The target is an HNH nuclease domain-containing protein from Rhodospirillales.

Target sequence: MDERKLKPGDPKLLAISQQGRCFYCGEPVGAKATYDHFIPQCYGGIDDIANIVLSHRRCNILKGDRLPTPDEIDSFLTLRRNARLPVWPPILALADAEEGEEWIVVARAVAAEGGWKG

Starting nanobody binder, numbered sequentially rather than by an antibody scheme: QVQLVESGGGMVQPGGSLRLSCAASGFTFSDYAMSWVRRAPGKGPEWVSTIYQGGDYIYYADSVKGRFTISRDNAKNTLYLQMNSLKPEDTALYYCARITFGGFWRENFSHWGQGTQVTVSS

Here is the predicted structure of the unmutated complex.
């Protein structure tokens, strides 16, 4: 993703939140860092810091168009909470998804859990 | 105790406008991200829009972008949804919800009001 679609200052905030490290491999990124859609655009992922992680180009290519794993979702939410950065709400719904469910169907079903609190 | 009370619903013709309000009490409103969620007849709830605490991050479902505007007044503990260019498919019971991070993430949308009915019909 081209950083020009982020608000001014968002690239710096993102880098600080990840300590200058790739989201996927944990190693430092260099000047050629990429901005990866955490939820791929083919699944409706938005072009906003709320859905972007900093990564190596190679790690981004290896991830491709797959949905994030449960461990990746947990890491994403933890980083955002700690950095006080926003989370795109469908990612929150996906975090509660049962294995094998599609995020769009789950996001709607999750909102339907009627007060979620039980 | 947390309370959320929605109001401002009603019956309108297609193309019309409505402004929903959600009065919050029992918690520090300015500390929480807030959402609108709707439930259409025969369907499960659908996330509509979210606004973060300072109003600096705002997100919409694709189905309402360009037509709906979420806002908040932290001094009045009130969440708003301005709905323009209403369509029959916007007919639903609209709820406001507080976003909290509960254990196991299953409570990310928590504490709901009773809802306010919006009906878009000619």
């Amino acid at each position: 993703m081209d950083e020009r679609k982020l608000k001014p200052g968002d690239p710096k905030l993102l880098a600080i939140s990840q300590q200058g490290r790739c989201f996927y491999c944990g190693e430092p990124v260099g000047a050629k860092a990429t901005y990866d859609h955490f939820i791929p655009q083919c699944y409706g992922g938005i072009d906003d810091i709320a859905n972007i992680v900093l990564s190596h180009r190679r790690c981004n290519i290896l991830k491709g168009d797959r949905l994030p794993t449960p461990d990746e979702i947990d890491s994403f939410l933890t980083l955002r909470r700690n950095a006080r950065l926003p989370v795109w709400p469908p990612i929150l719904a996906l975090a509660d998804a049962e294995e094998g469910e599609e995020w769009i169907v789950v996001a709607r079903a999750v909102a339907a859990e009627g007060g979620w609190k039980g | 105790q947390v309370q959320l009370v929605e109001s401002g619903g009603g019956m309108v013709q297609p193309g019309g406008s409505l402004r929903l309000s959600c009065a919050a009490s029992g918690f520090t409103f300015s500390d929480y991200a807030m959402s609108w969620v709707r439930r259409a007849p025969g369907k499960g709830p659908e996330w509509v829009s979210t606004i973060y605490q300072g109003g600096d991050y705002i997100y919409y479902a694709d189905s309402v972008k360009g037509r709906f505007t979420i806002s908040r007044d932290n001094a009045k503990n009130t969440l708003y949804l301005q709905m323009n260019s209403l369509k029959p498919e916007d007919t639903a019971l609209y709820y406001c919800a507080r976003i909290t991070f509960g254990g196991f993430w299953r409570e990310n949308f928590s504490h709901w009001g009773q809802g306010t009915q919006v009906t878009v019909s000619s």

All structures and outcomes here are computed rather than measured, so real binding may differ.

In the starting binder, Tyr57 rests on target Ile49 and Pro86, Tyr59 lies across a patch around target Asp48 and hydrogen-bonds to it, and Glu107 grazes target Asp96. Does binding survive intact with glutamine in place of Tyr57, aspartate in place of Tyr59 and glutamine in place of Glu107?

Prediction: No, it weakens greatly, and no reliable pose emerges. Trading a broad ring for a negative charge beside target Asp48 is a plausible cause, though the edits cannot be separated. The starting design remains the reference, the best so far, on which each variant is built.

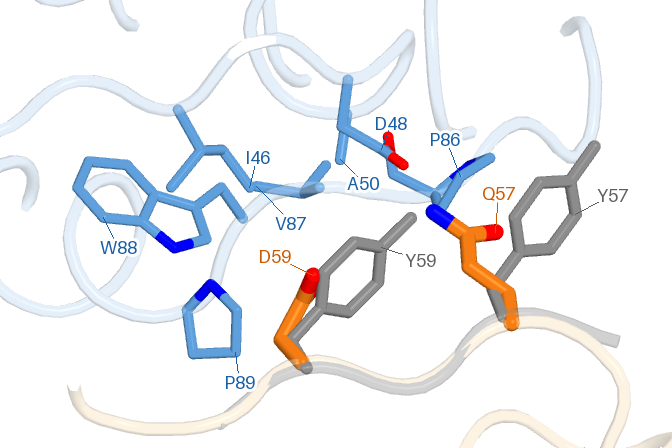
Aspartate in place of Tyr59 and glutamine in place of Tyr57, overlaid on the earlier pose near target Asp48 and Pro86, with old side chains gray, new ones orange and target residues blue. The close-ups each come from a single predicted structure, whose polar contacts are dashed; only those that persist from model to model count as bonds in the text.

Binder Ile99 skims target Leu92, while the backbone of Arg106 hydrogen-bonds to target Asp96. Should we expect valine in place of Ile99 and tyrosine in place of Arg106 to boost binding?

Prediction: No, expect a decline. Val99 still skims the leucine, and Tyr106 leans on the aspartate. The binder shifts, gaining some contacts but losing that between its Phe101 and target Leu92. This mixed exchange does not clearly explain the decline.

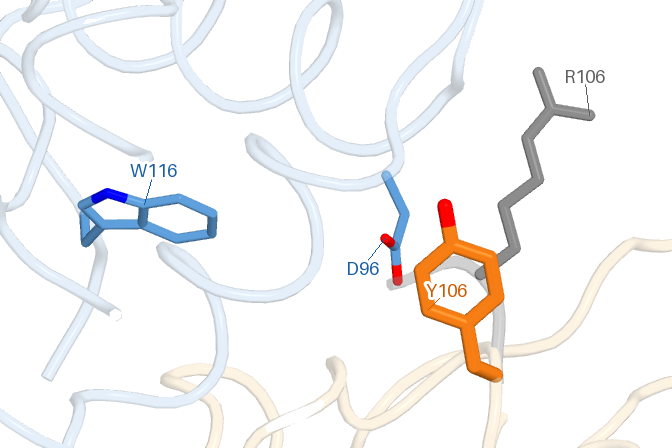
Tyrosine in place of Arg106, with target Asp96 and Trp116.

Binder Thr50 sits against target Pro89, Tyr57 against target Ile49 and Pro86, and Phe109 against target Trp116. Does the variant with valine in place of Thr50, alanine in place of Tyr57 and histidine in place of Phe109 enhance binding?

Prediction: No, it reduces binding sharply. The binder cannot be placed with confidence, perhaps because three packing sites are disturbed at once.

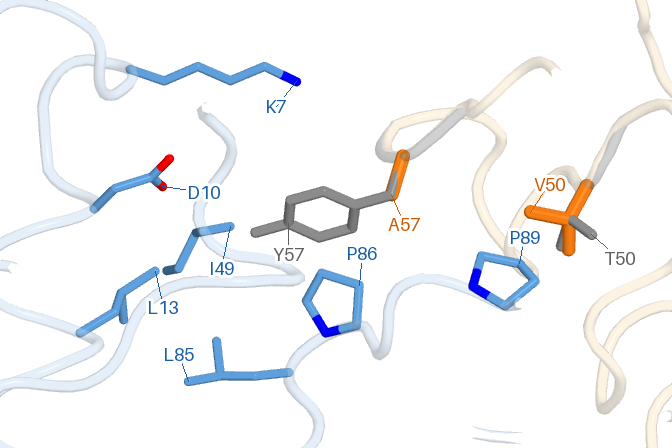
Alanine in place of Tyr57 and valine in place of Thr50, overlaid on the earlier pose near target Ile49, Pro86 and Pro89.

Binder Gln53 and Gly102 have no steady partners, whereas Trp105 lies against target Leu77 and Ala95. Do tryptophan in place of Gln53, serine in place of Gly102 and phenylalanine in place of Trp105 bring about stronger binding than that of the reference?

Prediction: Yes, stronger binding results. In a shifted pose, Trp53 meets target Arg84 and Leu85, and binder Tyr52 adds packing against target Val87. Ser102 and Phe105 make no lasting contact. The broad tryptophan ring may suit the arginine's flat end. All three edits enter the reference.

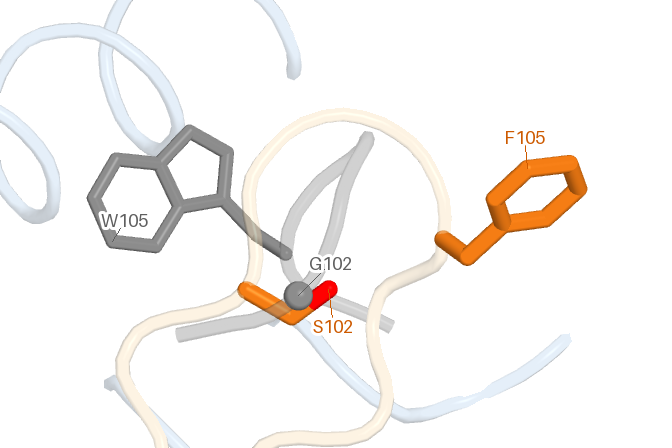
Phenylalanine in place of Trp105 and serine in place of Gly102, with the old binder overlaid on the new pose and no target residue near enough to draw.

Binder Phe101 now nestles among target Arg80, Arg81, Val87 and Leu92, Thr50 still meets target Pro89, and Gly103 brushes target Asp74. Does binding survive intact with tyrosine in place of Thr50, methionine in place of Phe101 and tyrosine in place of Gly103?

Prediction: No, it weakens severely, leaving no dependable pose. Two large rings replacing small residues may crowd the interface.

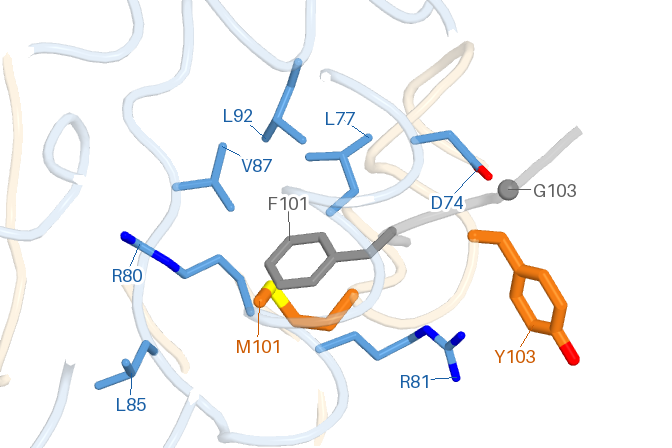
Methionine in place of Phe101 and tyrosine in place of Gly103, overlaid on the earlier pose near target Asp74, Arg81 and Val87.

Binder Tyr57, in the CDR2 loop, touches target Ile49 and Pro86, while Phe104, in CDR3, has no stable contact. Should we expect arginine in place of Tyr57 and leucine in place of Phe104 to boost binding?

Prediction: Yes, a boost is likely. Arg57 keeps the proline contact and forms a salt bridge with target Asp10, which may outweigh repulsion from nearby target Lys7. As the pose adjusts, Leu104 reaches target Pro89, Leu92 and Ala93, and binder Arg106 pairs with target Glu98. Either edit could be responsible, and both are carried forward.

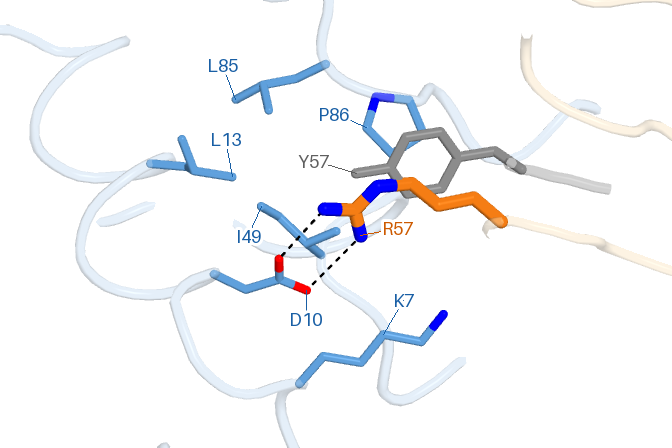
Arginine in place of Tyr57, with target Lys7, Asp10 and Pro86.

Binder Tyr52 rests on target Pro86 and hydrogen-bonds to the backbone of target Val87. The backbone of binder Asp56 bonds to target Lys7, and Phe101 contacts target Arg80, Arg81 and Val87. Does the variant with phenylalanine in place of Tyr52, isoleucine in place of Asp56 and serine in place of Phe101 enhance binding?

Prediction: No, it reduces binding greatly, and the pose becomes uncertain. Losing both the tyrosine's hydroxyl and the nonpolar bulk at position 101 is a likely reason.

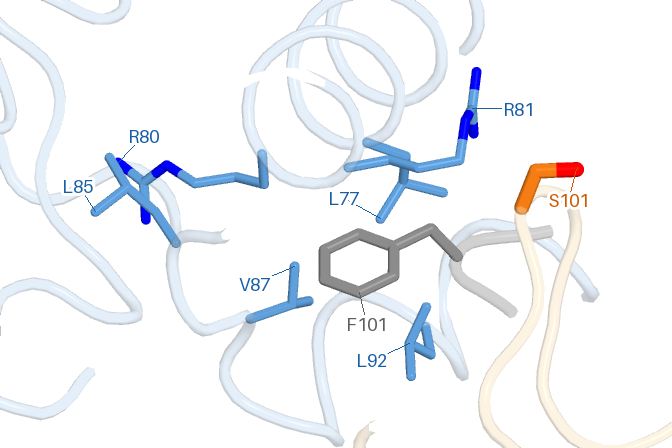
Serine in place of Phe101, with target Arg80, Arg81 and Val87.

Binder Trp53 lies against target Arg84. Does glutamine in place of Trp53 bring about stronger binding than that of the reference?

Prediction: No, binding weakens. The restored glutamine finds no steady partner. This lone edit isolates the tryptophan's value, which probably comes from packing against the arginine.

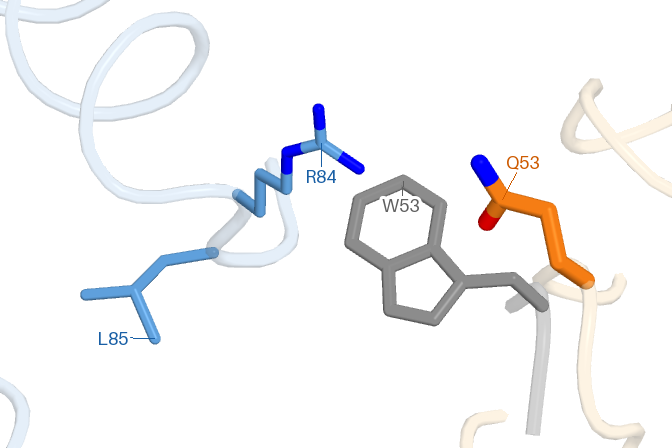
Glutamine in place of Trp53, with target Arg84 and Leu85.

Binder Trp53 meets target Arg84, Phe101 supplements its packing with a backbone hydrogen bond to target Arg81, and Asn108 has no regular partner. Does binding survive intact with glutamine in place of Trp53, tryptophan in place of Phe101 and serine in place of Asn108?

Prediction: No, it weakens. Trp101 keeps the packing but loses the hydrogen bond, Gln53 and Ser108 are unengaged, and binder Arg106 loses its salt bridge. The edit at position 53 might alone account for the decline.

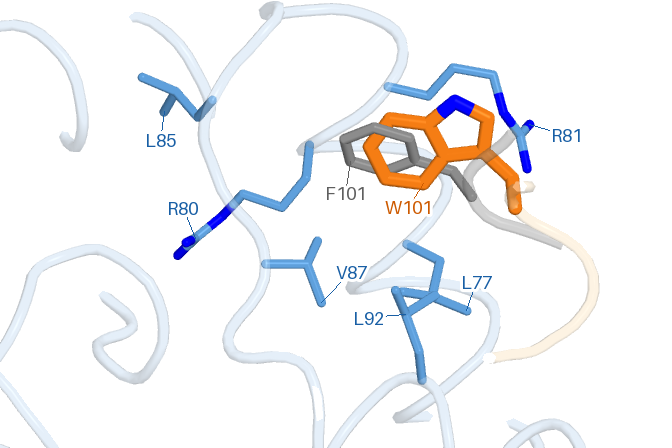
Tryptophan in place of Phe101, with target Arg80, Arg81 and Val87.

The ring of binder Phe101 sits among target Arg80, Arg81 and Val87. Should we expect isoleucine in place of Phe101 to boost binding?

Prediction: Yes, a boost is likely. Ile101 contacts target Leu77, Arg81, Val87 and Leu92 and keeps the backbone hydrogen bond, suggesting that a branched side chain fits this largely nonpolar site better than a ring.

The pose also shifts. Binder Leu104 leaves its previous partners, and the nanobody's framework gains contacts: Val37 with target Trp103, Lys43 with target Ile104, and a salt bridge from Arg39 to target Glu101. This variant becomes the reference.

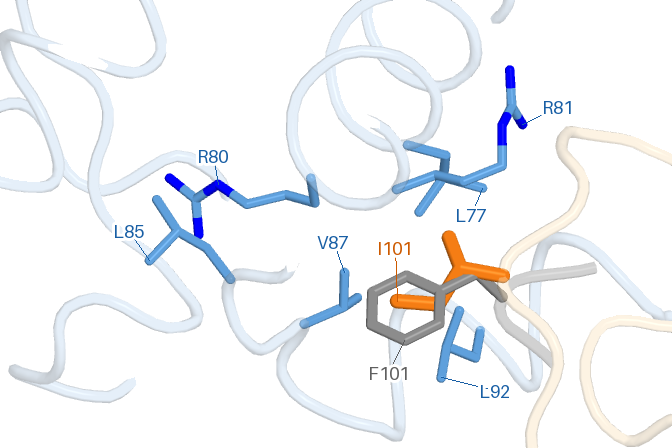
Isoleucine in place of Phe101, with target Leu77, Arg81, Val87 and Leu92.

Binder Asp31 and Ser102 hydrogen-bond through their backbones to target Arg84 and Arg81, respectively. Does the variant with tryptophan in place of Asp31 and glutamate in place of Ser102 enhance binding?

Prediction: No, it reduces binding sharply. Both replacements only graze their arginines, and the binder moves, shedding the three new framework contacts. Even a backbone bond may depend on the side chain fitting.

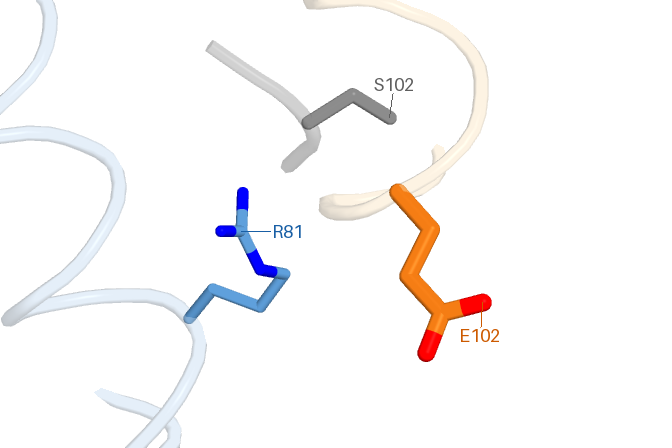
Glutamate in place of Ser102, with target Arg81.

Binder Thr50 touches target Pro89, Tyr59 covers the patch around target Asp48, and Leu104 now sits against target Pro70, Ile73, Asp74 and Ala95. Do tyrosine in place of Thr50, arginine in place of Tyr59 and lysine in place of Leu104 bring about stronger binding than that of the reference?

Prediction: No, binding weakens greatly, with no trustworthy pose. Despite the nearby aspartates, positive charges may be poor substitutes for close packing, and Tyr50 may be too bulky.

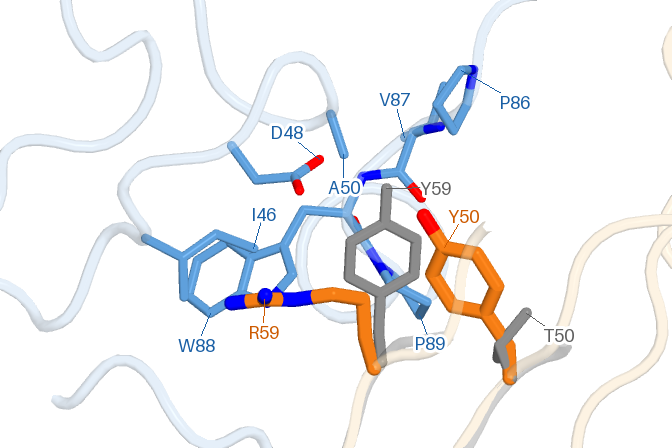
Arginine in place of Tyr59 and tyrosine in place of Thr50, overlaid on the earlier pose near target Asp48 and Pro89.

Binder Trp53 leans on target Arg84, and Leu104 on the target helix bearing Ile73 and Asp74. Does binding survive intact with glutamine in place of Trp53 and phenylalanine in place of Leu104?

Prediction: No, it weakens severely. Neither restored residue holds a contact, and binder Asp31 and Ile101 lose their backbone hydrogen bonds. The drop exceeds that from glutamine alone in an earlier reference, suggesting that the leucine matters too.

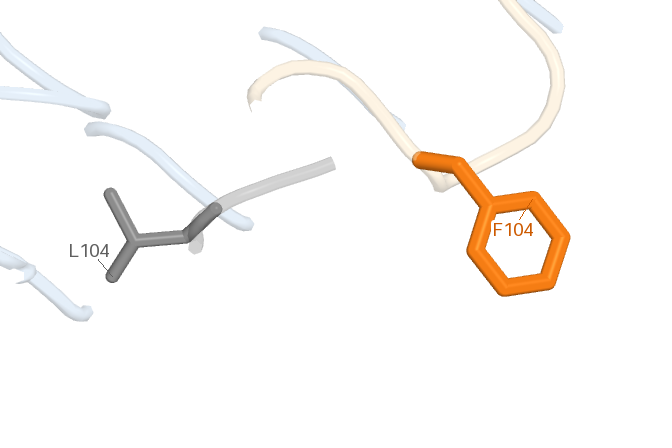
Phenylalanine in place of Leu104, with the old binder overlaid on the new pose and no target residue within drawing distance.

Binder Glu107 only brushes target Asp96. Should we expect arginine in place of Glu107 to boost binding?

Prediction: No, expect essentially no change. Arg107 also just brushes the aspartate, and binder Ile101 loses touch with target Leu92. An opposite charge apparently offers little without a close pairing. The reference keeps its glutamate.

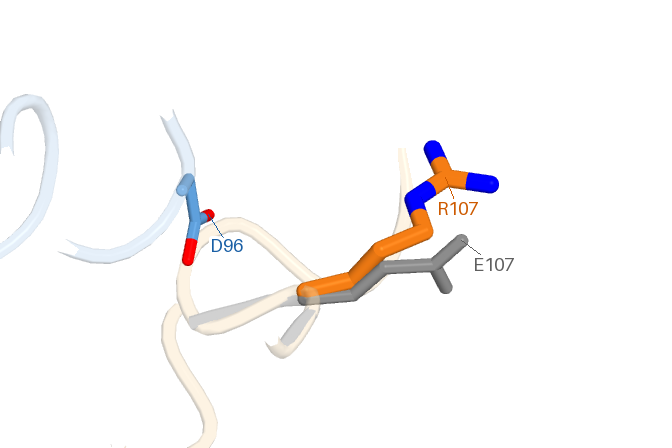
Arginine in place of Glu107, with target Asp96.

Binder Tyr59 spans target Ile46, Asp48, Ala50, Pro86 and Pro89, hydrogen-bonding to the aspartate. Does the variant with leucine in place of Tyr59 enhance binding?

Prediction: No, it reduces binding greatly. Leu59 reaches only target Ile46 and Trp88, and a new salt bridge from binder Arg57 to target Asp48 fails to compensate. The site seems to need the tyrosine's flat ring, its hydroxyl or both.

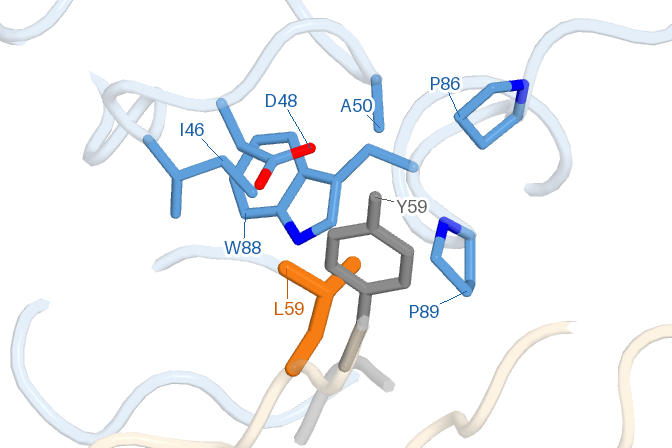
Leucine in place of Tyr59, with target Ile46, Asp48 and Trp88.

Binder Gly103 lightly touches target Asp74, Leu77 and Ala95, while Arg106 skims target Ala95 and Asp96. Do arginine in place of Gly103 and tyrosine in place of Arg106 bring about stronger binding than that of the reference?

Prediction: No, binding weakens sharply. Arg103 forms a salt bridge with target Asp74 and Tyr106 grazes target Asp96, but the pose shifts and binder Val37, Arg39 and Lys43 lose their contacts. One new bridge probably cannot repay that loss.

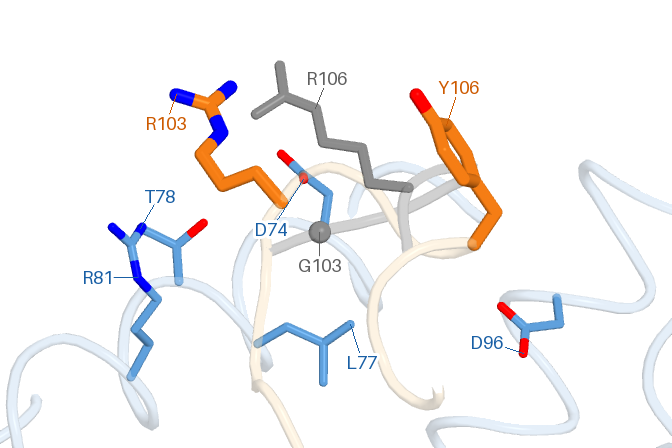
Arginine in place of Gly103 and tyrosine in place of Arg106, with target Asp74, Leu77 and Asp96.

Binder Arg57 pairs with target Asp10, while Phe105 rests on target Lys117 and shares a backbone hydrogen bond with target Ala95. Does binding survive intact with leucine in place of Arg57 and methionine in place of Phe105?

Prediction: No, it weakens greatly. Leu57 touches target Pro86 but cannot form the salt bridge, Met105 merely grazes target Ala95 and Asp96, and binder Asp56 loses its bond to target Lys7. The missing polar links probably contribute.

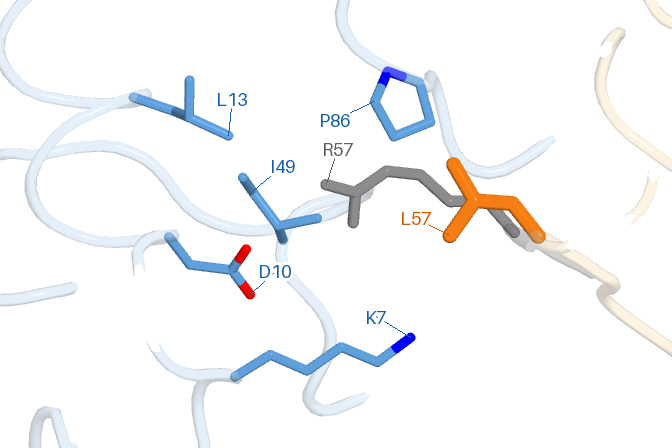
Leucine in place of Arg57, with target Lys7, Asp10 and Pro86.

Binder Tyr59 combines broad ring packing with a hydrogen bond to target Asp48. Should we expect tryptophan in place of Tyr59 to boost binding?

Prediction: No, expect a steep decline, with no convincing pose. The larger ring may not fit. Together with the leucine result, this suggests that neither aromatic nor nonpolar character alone is enough here.

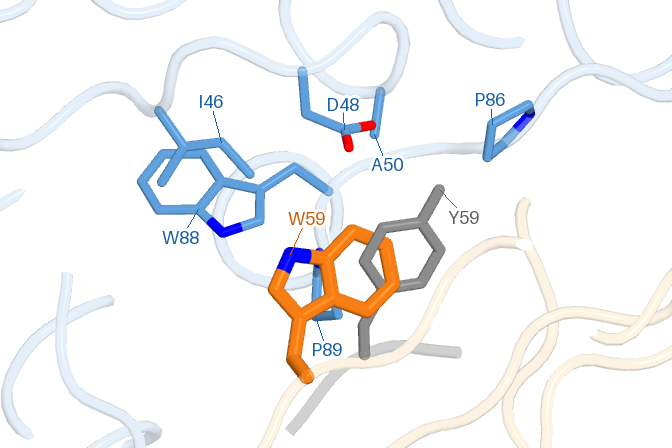
Tryptophan in place of Tyr59, with target Asp48, Pro86 and Pro89.

The best design overall is the reference that introduces Ile101, and it is predicted to bind far better than the start. Its edits give the binder Trp53, Arg57, Ile101, Ser102, Leu104 and Phe105.

Final sequence: QVQLVESGGGMVQPGGSLRLSCAASGFTFSDYAMSWVRRAPGKGPEWVSTIYWGGDRIYYADSVKGRFTISRDNAKNTLYLQMNSLKPEDTALYYCARITISGLFRENFSHWGQGTQVTVSS

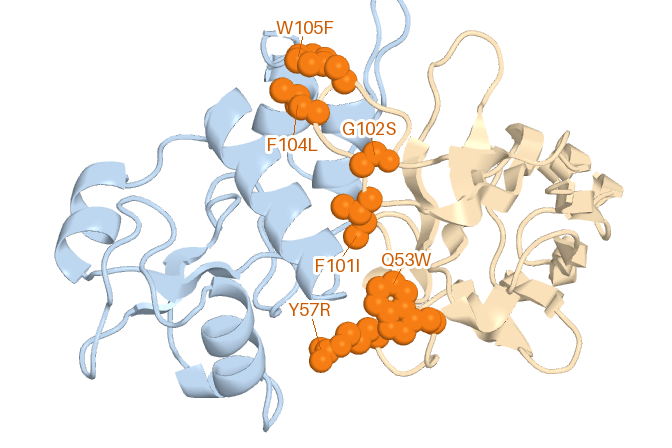
The whole final complex, with the target pale blue, the binder pale orange and side chains that differ from the start as orange spheres.

In CDR2, the predictions favor tyrosine at binder position 59, beside target Asp48, and tryptophan at 53, against target Arg84. In CDR3, they favor branched, nonpolar isoleucine at 101, among target Leu77, Val87 and Leu92. Single edits support all three choices.

Combined edits suggest, less firmly, arginine at binder position 57 for target Asp10, leucine at 104 for the helix around target Ile73, tyrosine at 52 for the backbone of target Val87, and small residues at 50, 102 and 103. The favored pose also brings the binder's framework against target Glu101, Trp103 and Ile104.

The predictions argue against replacing binder Tyr59, crowding the small positions, or adding a charge merely because an opposite one lies nearby. A new contact seems worthwhile only if the rest of the interface can accommodate it.